Interviewer: A lone tyrosine sits at the end of a helix, just before a proline-glycine loop, in our target, a transcriptional regulator from Oscillatoriophycideae.

The target is: MTLTFNQDKYKQLLTQYPPKLIRTEAENEEALLIIEDLMNRPQRTPEEDELYELLVFLVEKFETEFYQPGKSATPVSVLTLLMEQKNVSTTDISALFQDKLNWEALNNNTVMITPSQAEILGDFFGVDKTLFLEKKRN

The starting minibinder is: SETPEQIAAVMEAQVAQFDSELKAGGSTEALAATLEKAEAALAIMESTIRTRDLSDDDRRELQRIAERLERVIAELRRVIAERRQ

Modelled complex:
């Protein structure tokens, strides 16, 4: 049996769960809680399905813009993957820099790969040096 | 200097490996580690596609492979998010 969409019911639902563009993790978490509540209803009305789909769209938009594929990679995560793929040890890398790297500090983000180090790593691995530099915000 | 064919083969092997790790399942911690590696791999792929002198056909082929990795990454993120709720 198919229920007909009722605009007055939809307006009431929007008052209880007002959707908006999601700009923060906290707002995204709130939207996910509402989505979960709607998902757990045994028989959703057409109005509830519409709000559910709208909220899913807004969450997906936020997650795509915030967690863009490849944009969450860090300089150290890129370096680590390249070392694994090329079977390159930390000793091999340290030799490139006259033994000046602190691997513990790099791994816990206490120090950063410098532009001169990034250039050496880029040349060594045959990749663009900007992969080893922190990304600029847009 | 690698040929576009060699680059594509490496990228396809990486995507297949990450997809295999996703499908094998495992702990949330294991999936998070796979996700971190997959994100790094995609960053490298996108940089390669952007900076290499490639024919239009070769660039499209590499972009298609990177898009497959994007879908694996999206699924990894979705599964991890579900487990953490």
């Amino acid at each position: 049996m198919t229920l007909t969409f009722n605009q007055d019911k939809y307006k009431q639902l929007l008052t209880q769960y007002p959707p908006k563009l999601i700009r923060t993790e906290a707002e995204n978490e709130e939207a996910l809680l509402i989505i979960e509540d709607l998902m757990n209803r045994p028989q959703r009305t057409p109005e509830e399905d519409e709000l559910y789909e709208l909220l899913v769209f807004l969450v997906e938009k936020f997650e795509t813009e915030f967690y863009q594929p490849g944009k969450s990679a860090t300089p150290v995560s890129v370096l680590t993957l390249l070392m694994e793929q090329k079977n390159v040890s930390t000793t091999d890398i340290s030799a490139l820099f006259q033994d000046k790297l602190n691997w513990e500090a790099l791994n816990n983000n206490t120090v950063m790969i410098t532009p001169s180090q990034a250039e050496i790593l880029g040349d060594f691995f045959g990749v663009d040096k900007t992969l080893f530099l922190e990304k600029k915000r847009n | 200097s690698e040929t576009p064919e060699q680059i594509a083969a490496v990228m396809e092997a990486q995507v297949a490996q990450f997809d295999s790790e996703l499908k094998a399942g495992g702990s949330t911690e294991a999936l998070a580690a796979t996700l971190e590696k997959a994100e790094a791999a995609l960053a490298i792929m996108e940089s390669t596609i952007r900076t290499r002198d490639l024919s239009d056909d070769d660039r499209r082929e590499l972009q298609r492979i990177a898009e497959r990795l994007e879908r694996v990454i999206a699924e990894l993120r979705r599964v991890i998010a579900e487990r953490r709720q």

How do they meet?

Designer: Every structure and binding outcome here is a computed prediction, with nothing measured. The binder's second helix lies along the target's P69–S72 loop and its S77, V78, L81 and L82. The first helix reaches target Q85, and the third touches that tyrosine, Y67.

Interviewer: Do E to D at position 39, A to I at 43 and R to E at 77 give the target a stronger partner?

Designer: No, a weaker one is predicted. Binder D39 keeps a hydrogen bond to target S72, I43 trades target G70 for L131, and E77 leaves target Y67 for a salt bridge with K71. The binder shifts and its A40 loses target L81, which may outweigh the gains.

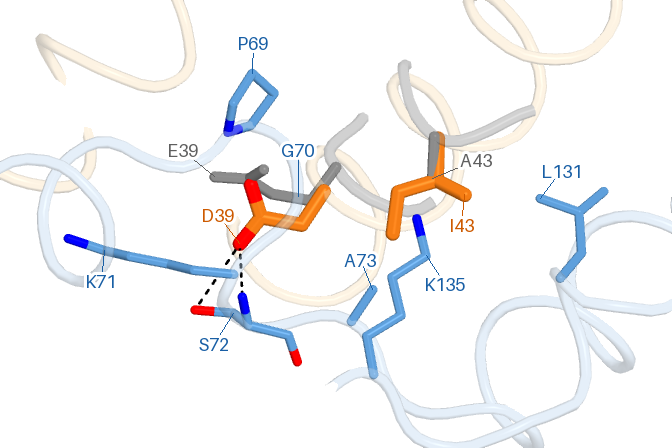
E to D at 39 and A to I at 43 near target G70, S72 and L131, with old side chains gray, new ones orange and target residues blue. These views use one predicted model apiece and draw its polar contacts as dashes; only those that persist from model to model count as bonds in the text.

Interviewer: True or false: E to A at position 36, L to V at 42 and R to E at 50 weaken binding.

Designer: False, predicted binding strengthens, making this mutant the running best. Binder positions 36 and 50 let go of target S77 and D128, while V42 still meets target P69. Binder E39 gains contacts with target G70 and the K71 backbone, perhaps seating the loop better.

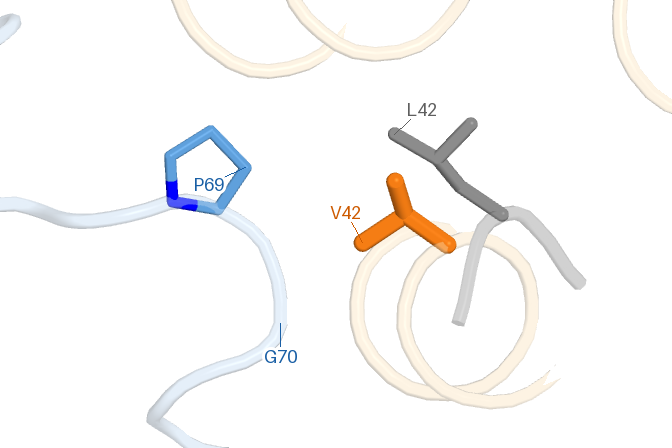
L to V at 42, beside target P69 and G70.

Interviewer: Do V to L at position 42, T to L at 48 and R to A at 68 make it stick better?

Designer: No, predicted binding stays roughly level, so the running best stands. The binder moves, and its position 42 loses target P69. Binder L48 only grazes target G126 and V127, and position 68 remains uninvolved.

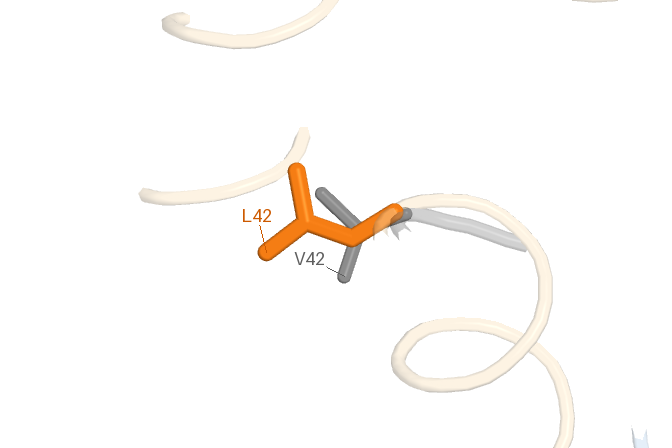
V to L at 42, with the old binder overlaid on the new pose.

Interviewer: Do E to N at position 39 and E to R at 82 improve or spoil binding?

Designer: They improve it in the prediction, and both carry forward. Binder N39 gives up glutamate's hydrogen bonds to the target loop but rests against P69, S72 and A73, while binder V42 and A43 gain target G70. R82 has no steady partner. Closer packing may help, as might shedding negative charge near an acidic target.

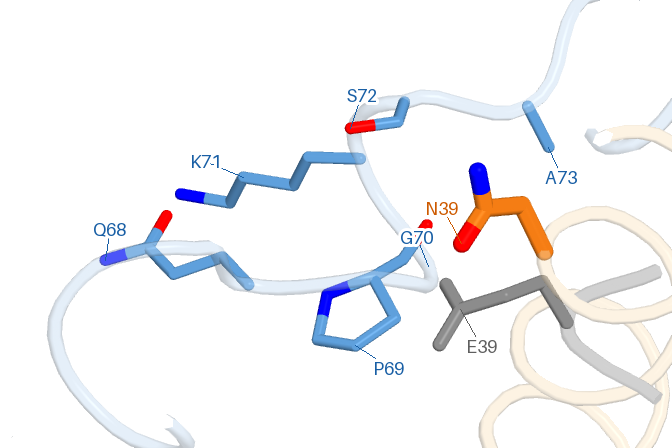
E to N at 39, along target Q68 to A73.

Interviewer: Would E to I at position 46 and R to Y at 71 make a stronger partner?

Designer: No, a weaker one, as modelled. Binder position 46 merely brushes the loop either way. Binder Y71 finds target I35, but binder N39 loses target P69 and A73, possibly a poor exchange.

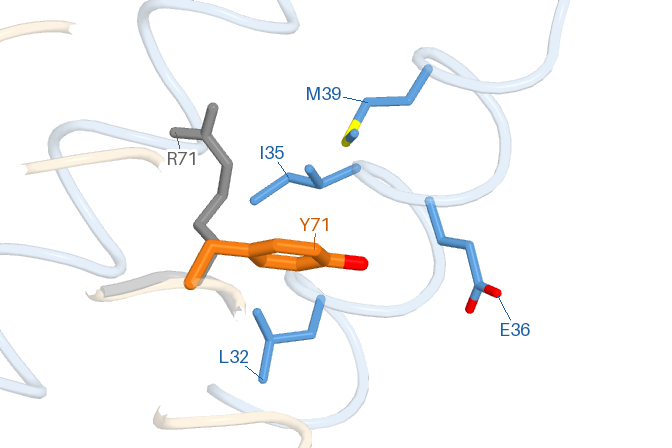
R to Y at 71 near target L32 and I35, with the old binder overlaid on the new pose.

Interviewer: True or false: A to G at position 43, A to L at 74 and R to E at 78 weaken binding.

Designer: True, by prediction. Binder G43 loosens against target G70, though L74 reaches target L32 and V59. Binder position 78 exchanges its salt bridge with target E63 for a place beside target E36, where like charges probably repel.

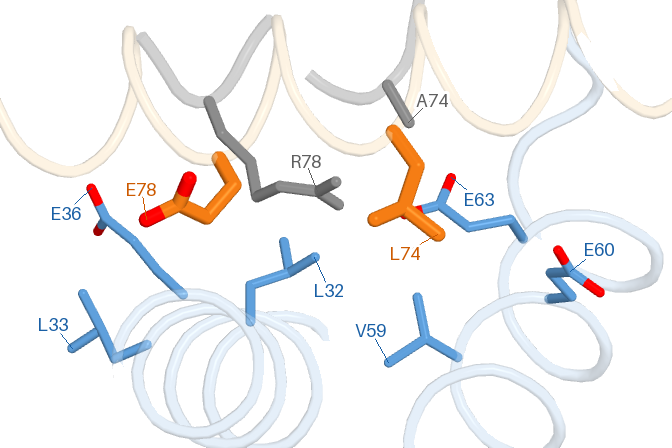
R to E at 78 and A to L at 74, near target L32, E36, V59 and E63.

Interviewer: Do A to R at position 40 and R to L at 71 help it stick?

Designer: No, predicted binding is far worse, and the binder cannot be placed reliably. Its R71 has no steady contact to lose, but its A40 nestles against target S77, V78 and L81. A long, charged arginine probably cannot fit there.

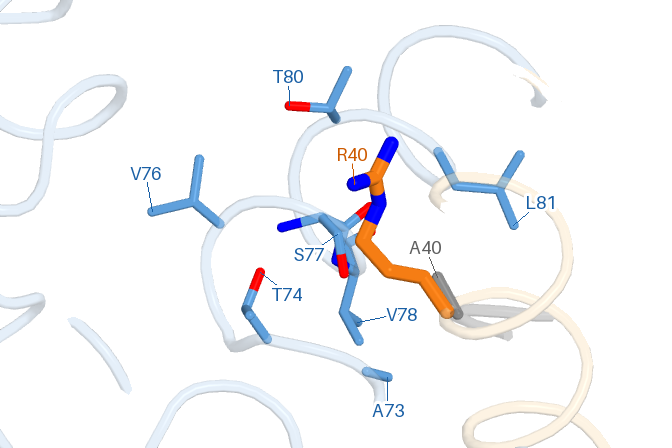
A to R at 40 near target S77, V78 and L81, with the mutant overlaid on the earlier pose.

Interviewer: Do E to T at position 2 and A to G at 40 improve or spoil things?

Designer: They spoil predicted binding. Binder position 2 loses its salt bridge with target K86, and G40 only skims the patch that alanine fills. Glycine also tends to destabilize helices, so either mutation could be responsible.

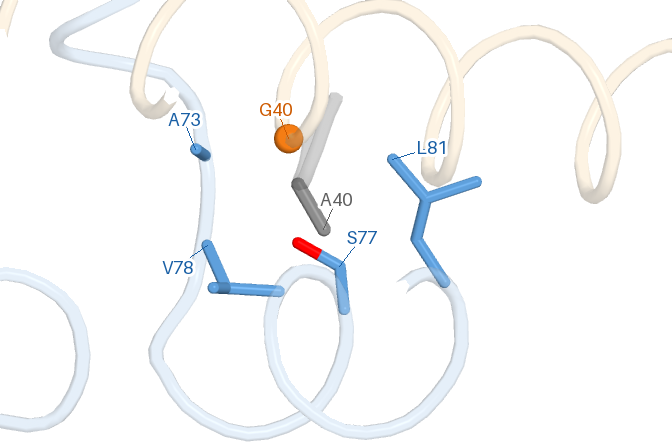
A to G at 40, facing target S77, V78 and L81.

Interviewer: Do Q to L at position 14 and A to Y at 43 yield a stronger partner?

Designer: No, a predicted equivalent, and neither is kept. Binder position 14 still meets target Q85. Binder Y43 leaves target G70 to spread across A73, V78, L131 and K135, but binder E2 loses target K86. Gains and losses may cancel.

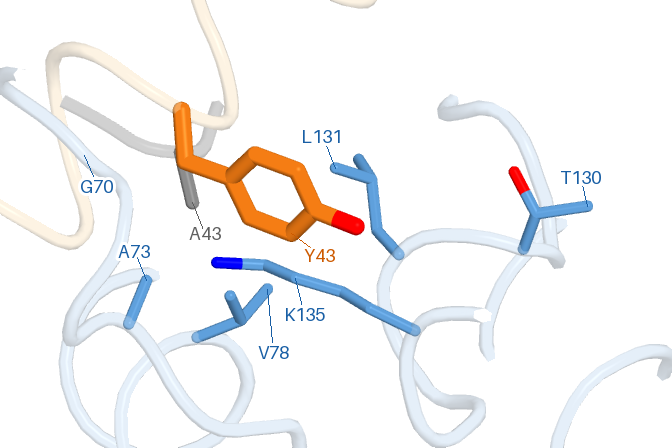
A to Y at 43, among target A73, V78, L131 and K135.

Interviewer: True or false: M to N at position 11, A to V at 40 and R to M at 78 weaken binding.

Designer: True, it is expected to weaken. Binder position 11 still just grazes target Q85. Binder V40 adds target A73, yet neighbouring N39 and V42 lose loop contacts, suggesting crowding. Uncharged M78 also forfeits the bridge to target E63.

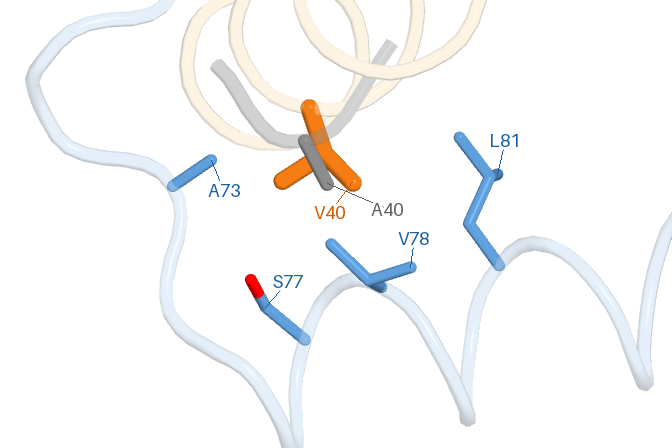
A to V at 40, against target A73, S77, V78 and L81.

Interviewer: Does it stick better with Q to A at position 14, L to S at 54 and V to T at 72?

Designer: No, computed binding hardly moves, so the running best stays. Binder A14 still touches target Q85, and binder Q17 picks up a hydrogen bond to it, perhaps compensating. The other two positions remain outside the interface.

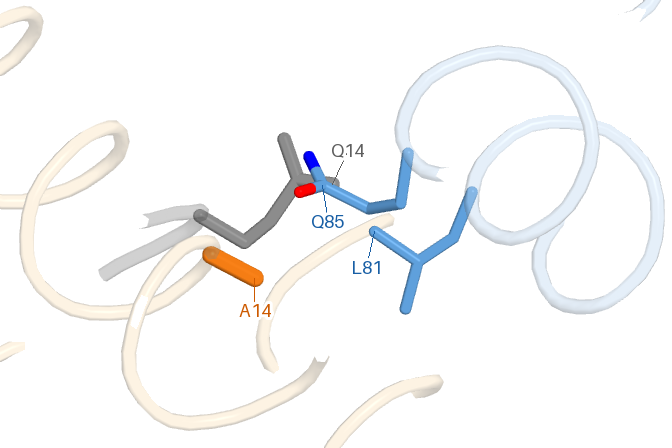
Q to A at 14, near target L81 and Q85.

Interviewer: Do V to T at position 10 and S to Y at 47 improve or spoil binding?

Designer: They are predicted to spoil it. Binder position 10 loses target Q85. Binder Y47 keeps target L131, adds V127 and hydrogen-bonds to the D128 backbone, but binder T51 loses D128, possibly displaced by the ring.

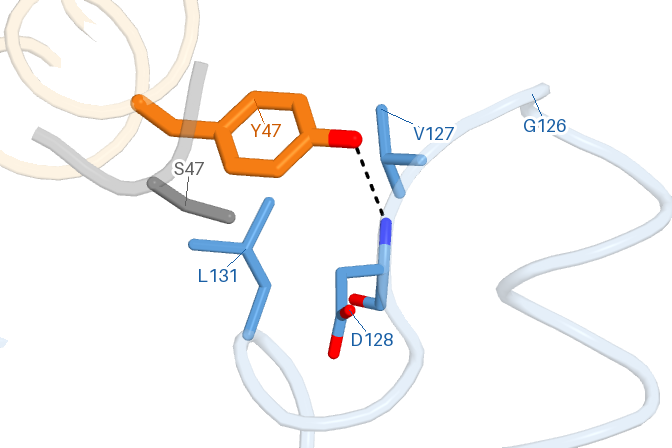
S to Y at 47, beside target V127, D128 and L131.

Interviewer: Would M to K at position 11, Q to N at 17 and A to G at 43 make a stronger partner?

Designer: No, a weaker one is predicted. Contacts at binder positions 11 and 17 are essentially unchanged. Without alanine's methyl group, binder G43 only brushes target G70 and L131, a plausible cause.

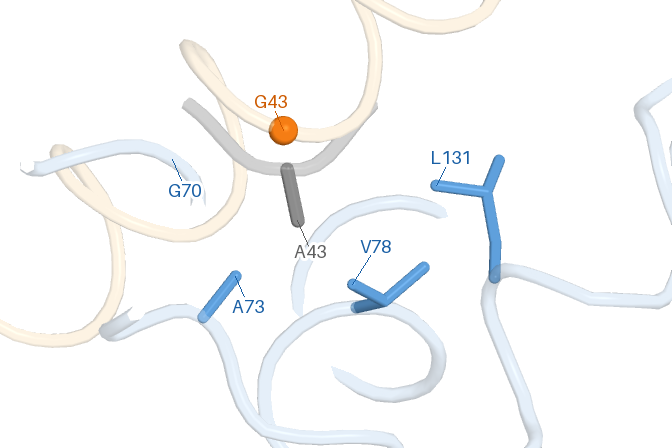
A to G at 43, near target G70 and L131.

Interviewer: True or false: A to M at position 43 and I to F at 44 weaken binding.

Designer: True, the predicted drop is large. Binder M43 trades target G70 for A73 and L131. Binder F44 keeps target L82 but swaps V78 for V127. Since tyrosine is tolerated at 43, I suspect the phenylalanine fits poorly, though it is never tested alone.

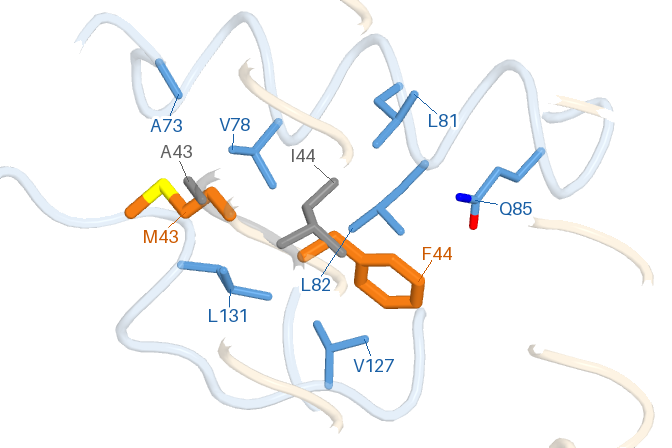
I to F at 44 and A to M at 43, near target V78, L82, V127 and L131.

Interviewer: Do M to Y at position 11, E to S at 70 and R to N at 77 make it stick better?

Designer: Yes, predicted binding improves, and this becomes the running best. Binder Y11 packs against target Q85 and hydrogen-bonds to it, where methionine only grazes. Binder S70 gains target P69, N77 retains target Y67, and N39 now hydrogen-bonds to target G70 and S72. Any of these could contribute.

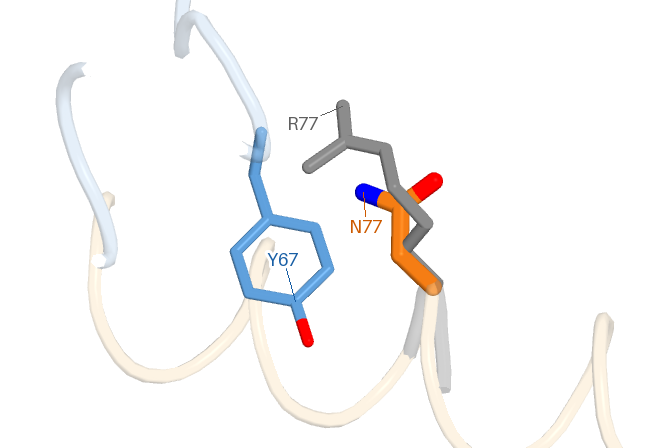
R to N at 77 beside target Y67, with the old binder overlaid on the new pose.

Interviewer: Do V to L at position 42, S to V at 47 and A to I at 74 improve or spoil it?

Designer: Neither, as predicted, so none is kept. Binder L42 holds the same loop contacts, V47 adds target D128, and I74 adds target P69. Binder R71 loses its salt bridge to target E63, perhaps offsetting that packing.

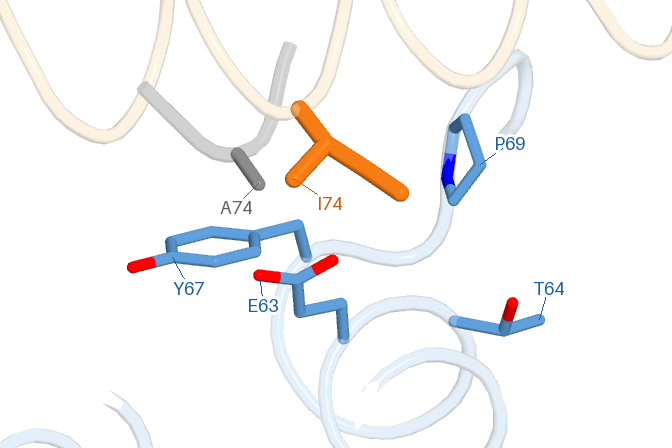
A to I at 74, near target E63, Y67 and P69.

Interviewer: Do A to G at position 40, E to Y at 67 and N to T at 77 give a stronger partner?

Designer: No, a far weaker one, by prediction. Binder Y67 replaces an acid near target E60 and reaches target L32, I35 and M39, while T77 keeps the target's Y67. But the pose changes, binder G40 loosens on its patch and N39 loses its hydrogen bonds, probably undermining the central fit.

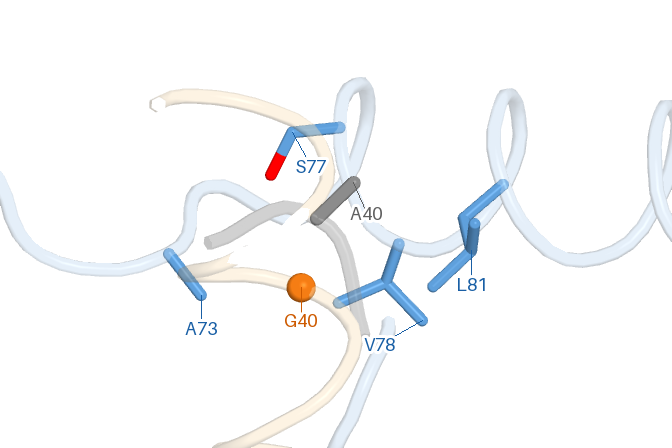
A to G at 40, opposite target A73, S77, V78 and L81.

Interviewer: True or false: E to Q at position 2, K to L at 37 and R to A at 78 weaken binding.

Designer: True, and sharply in the prediction. These binder positions lose salt bridges to target K86, E84 and E63, respectively, and the binder shifts. Its L37 reaches target T80 and L81, apparently too little to replace the charge pairing.

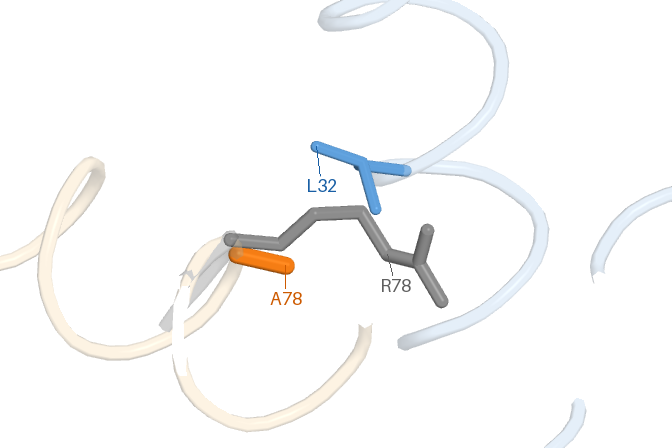
R to A at 78 near target L32, with the old binder overlaid on the new pose.

Interviewer: Which design is best overall?

Designer: The mutant that introduces Y11, S70 and N77, on top of A36, V42, E50, N39 and R82. Its interface is confidently modelled, and its predicted binding is far better than the start's.

Its sequence is: SETPEQIAAVYEAQVAQFDSELKAGGSTEALAATLAKANAAVAIMESTIETRDLSDDDRRELQRIAERLSRVIAELNRVIARRRQ

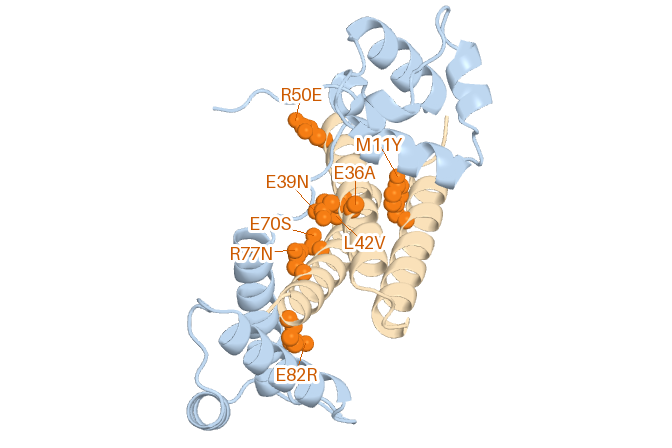
The final complex, with target pale blue, binder pale orange and side chains that differ from the start as orange spheres.

Interviewer: What does this target want from a binder?

Designer: Mutations come in groups, so individual preferences are inferred. The predictions favor a small A40 against target S77, V78 and L81, with aliphatic I44 against target V78 and L82. Around the target's Y67 and adjoining loop, they favor compact binder residues: polar N39, S70 and N77, and nonpolar V42. Binder Y11 offers target Q85 both a ring and a hydrogen bond.

They also favor complementary charges: binder E2 with target K86, K37 with target E84, and R71, R78 and R82 facing target E63 and E29. They disfavor glycine at binder positions 40 and 43, anything larger than alanine at 40, aromatic rings at 44 and 47, and losing the positive charge at 78.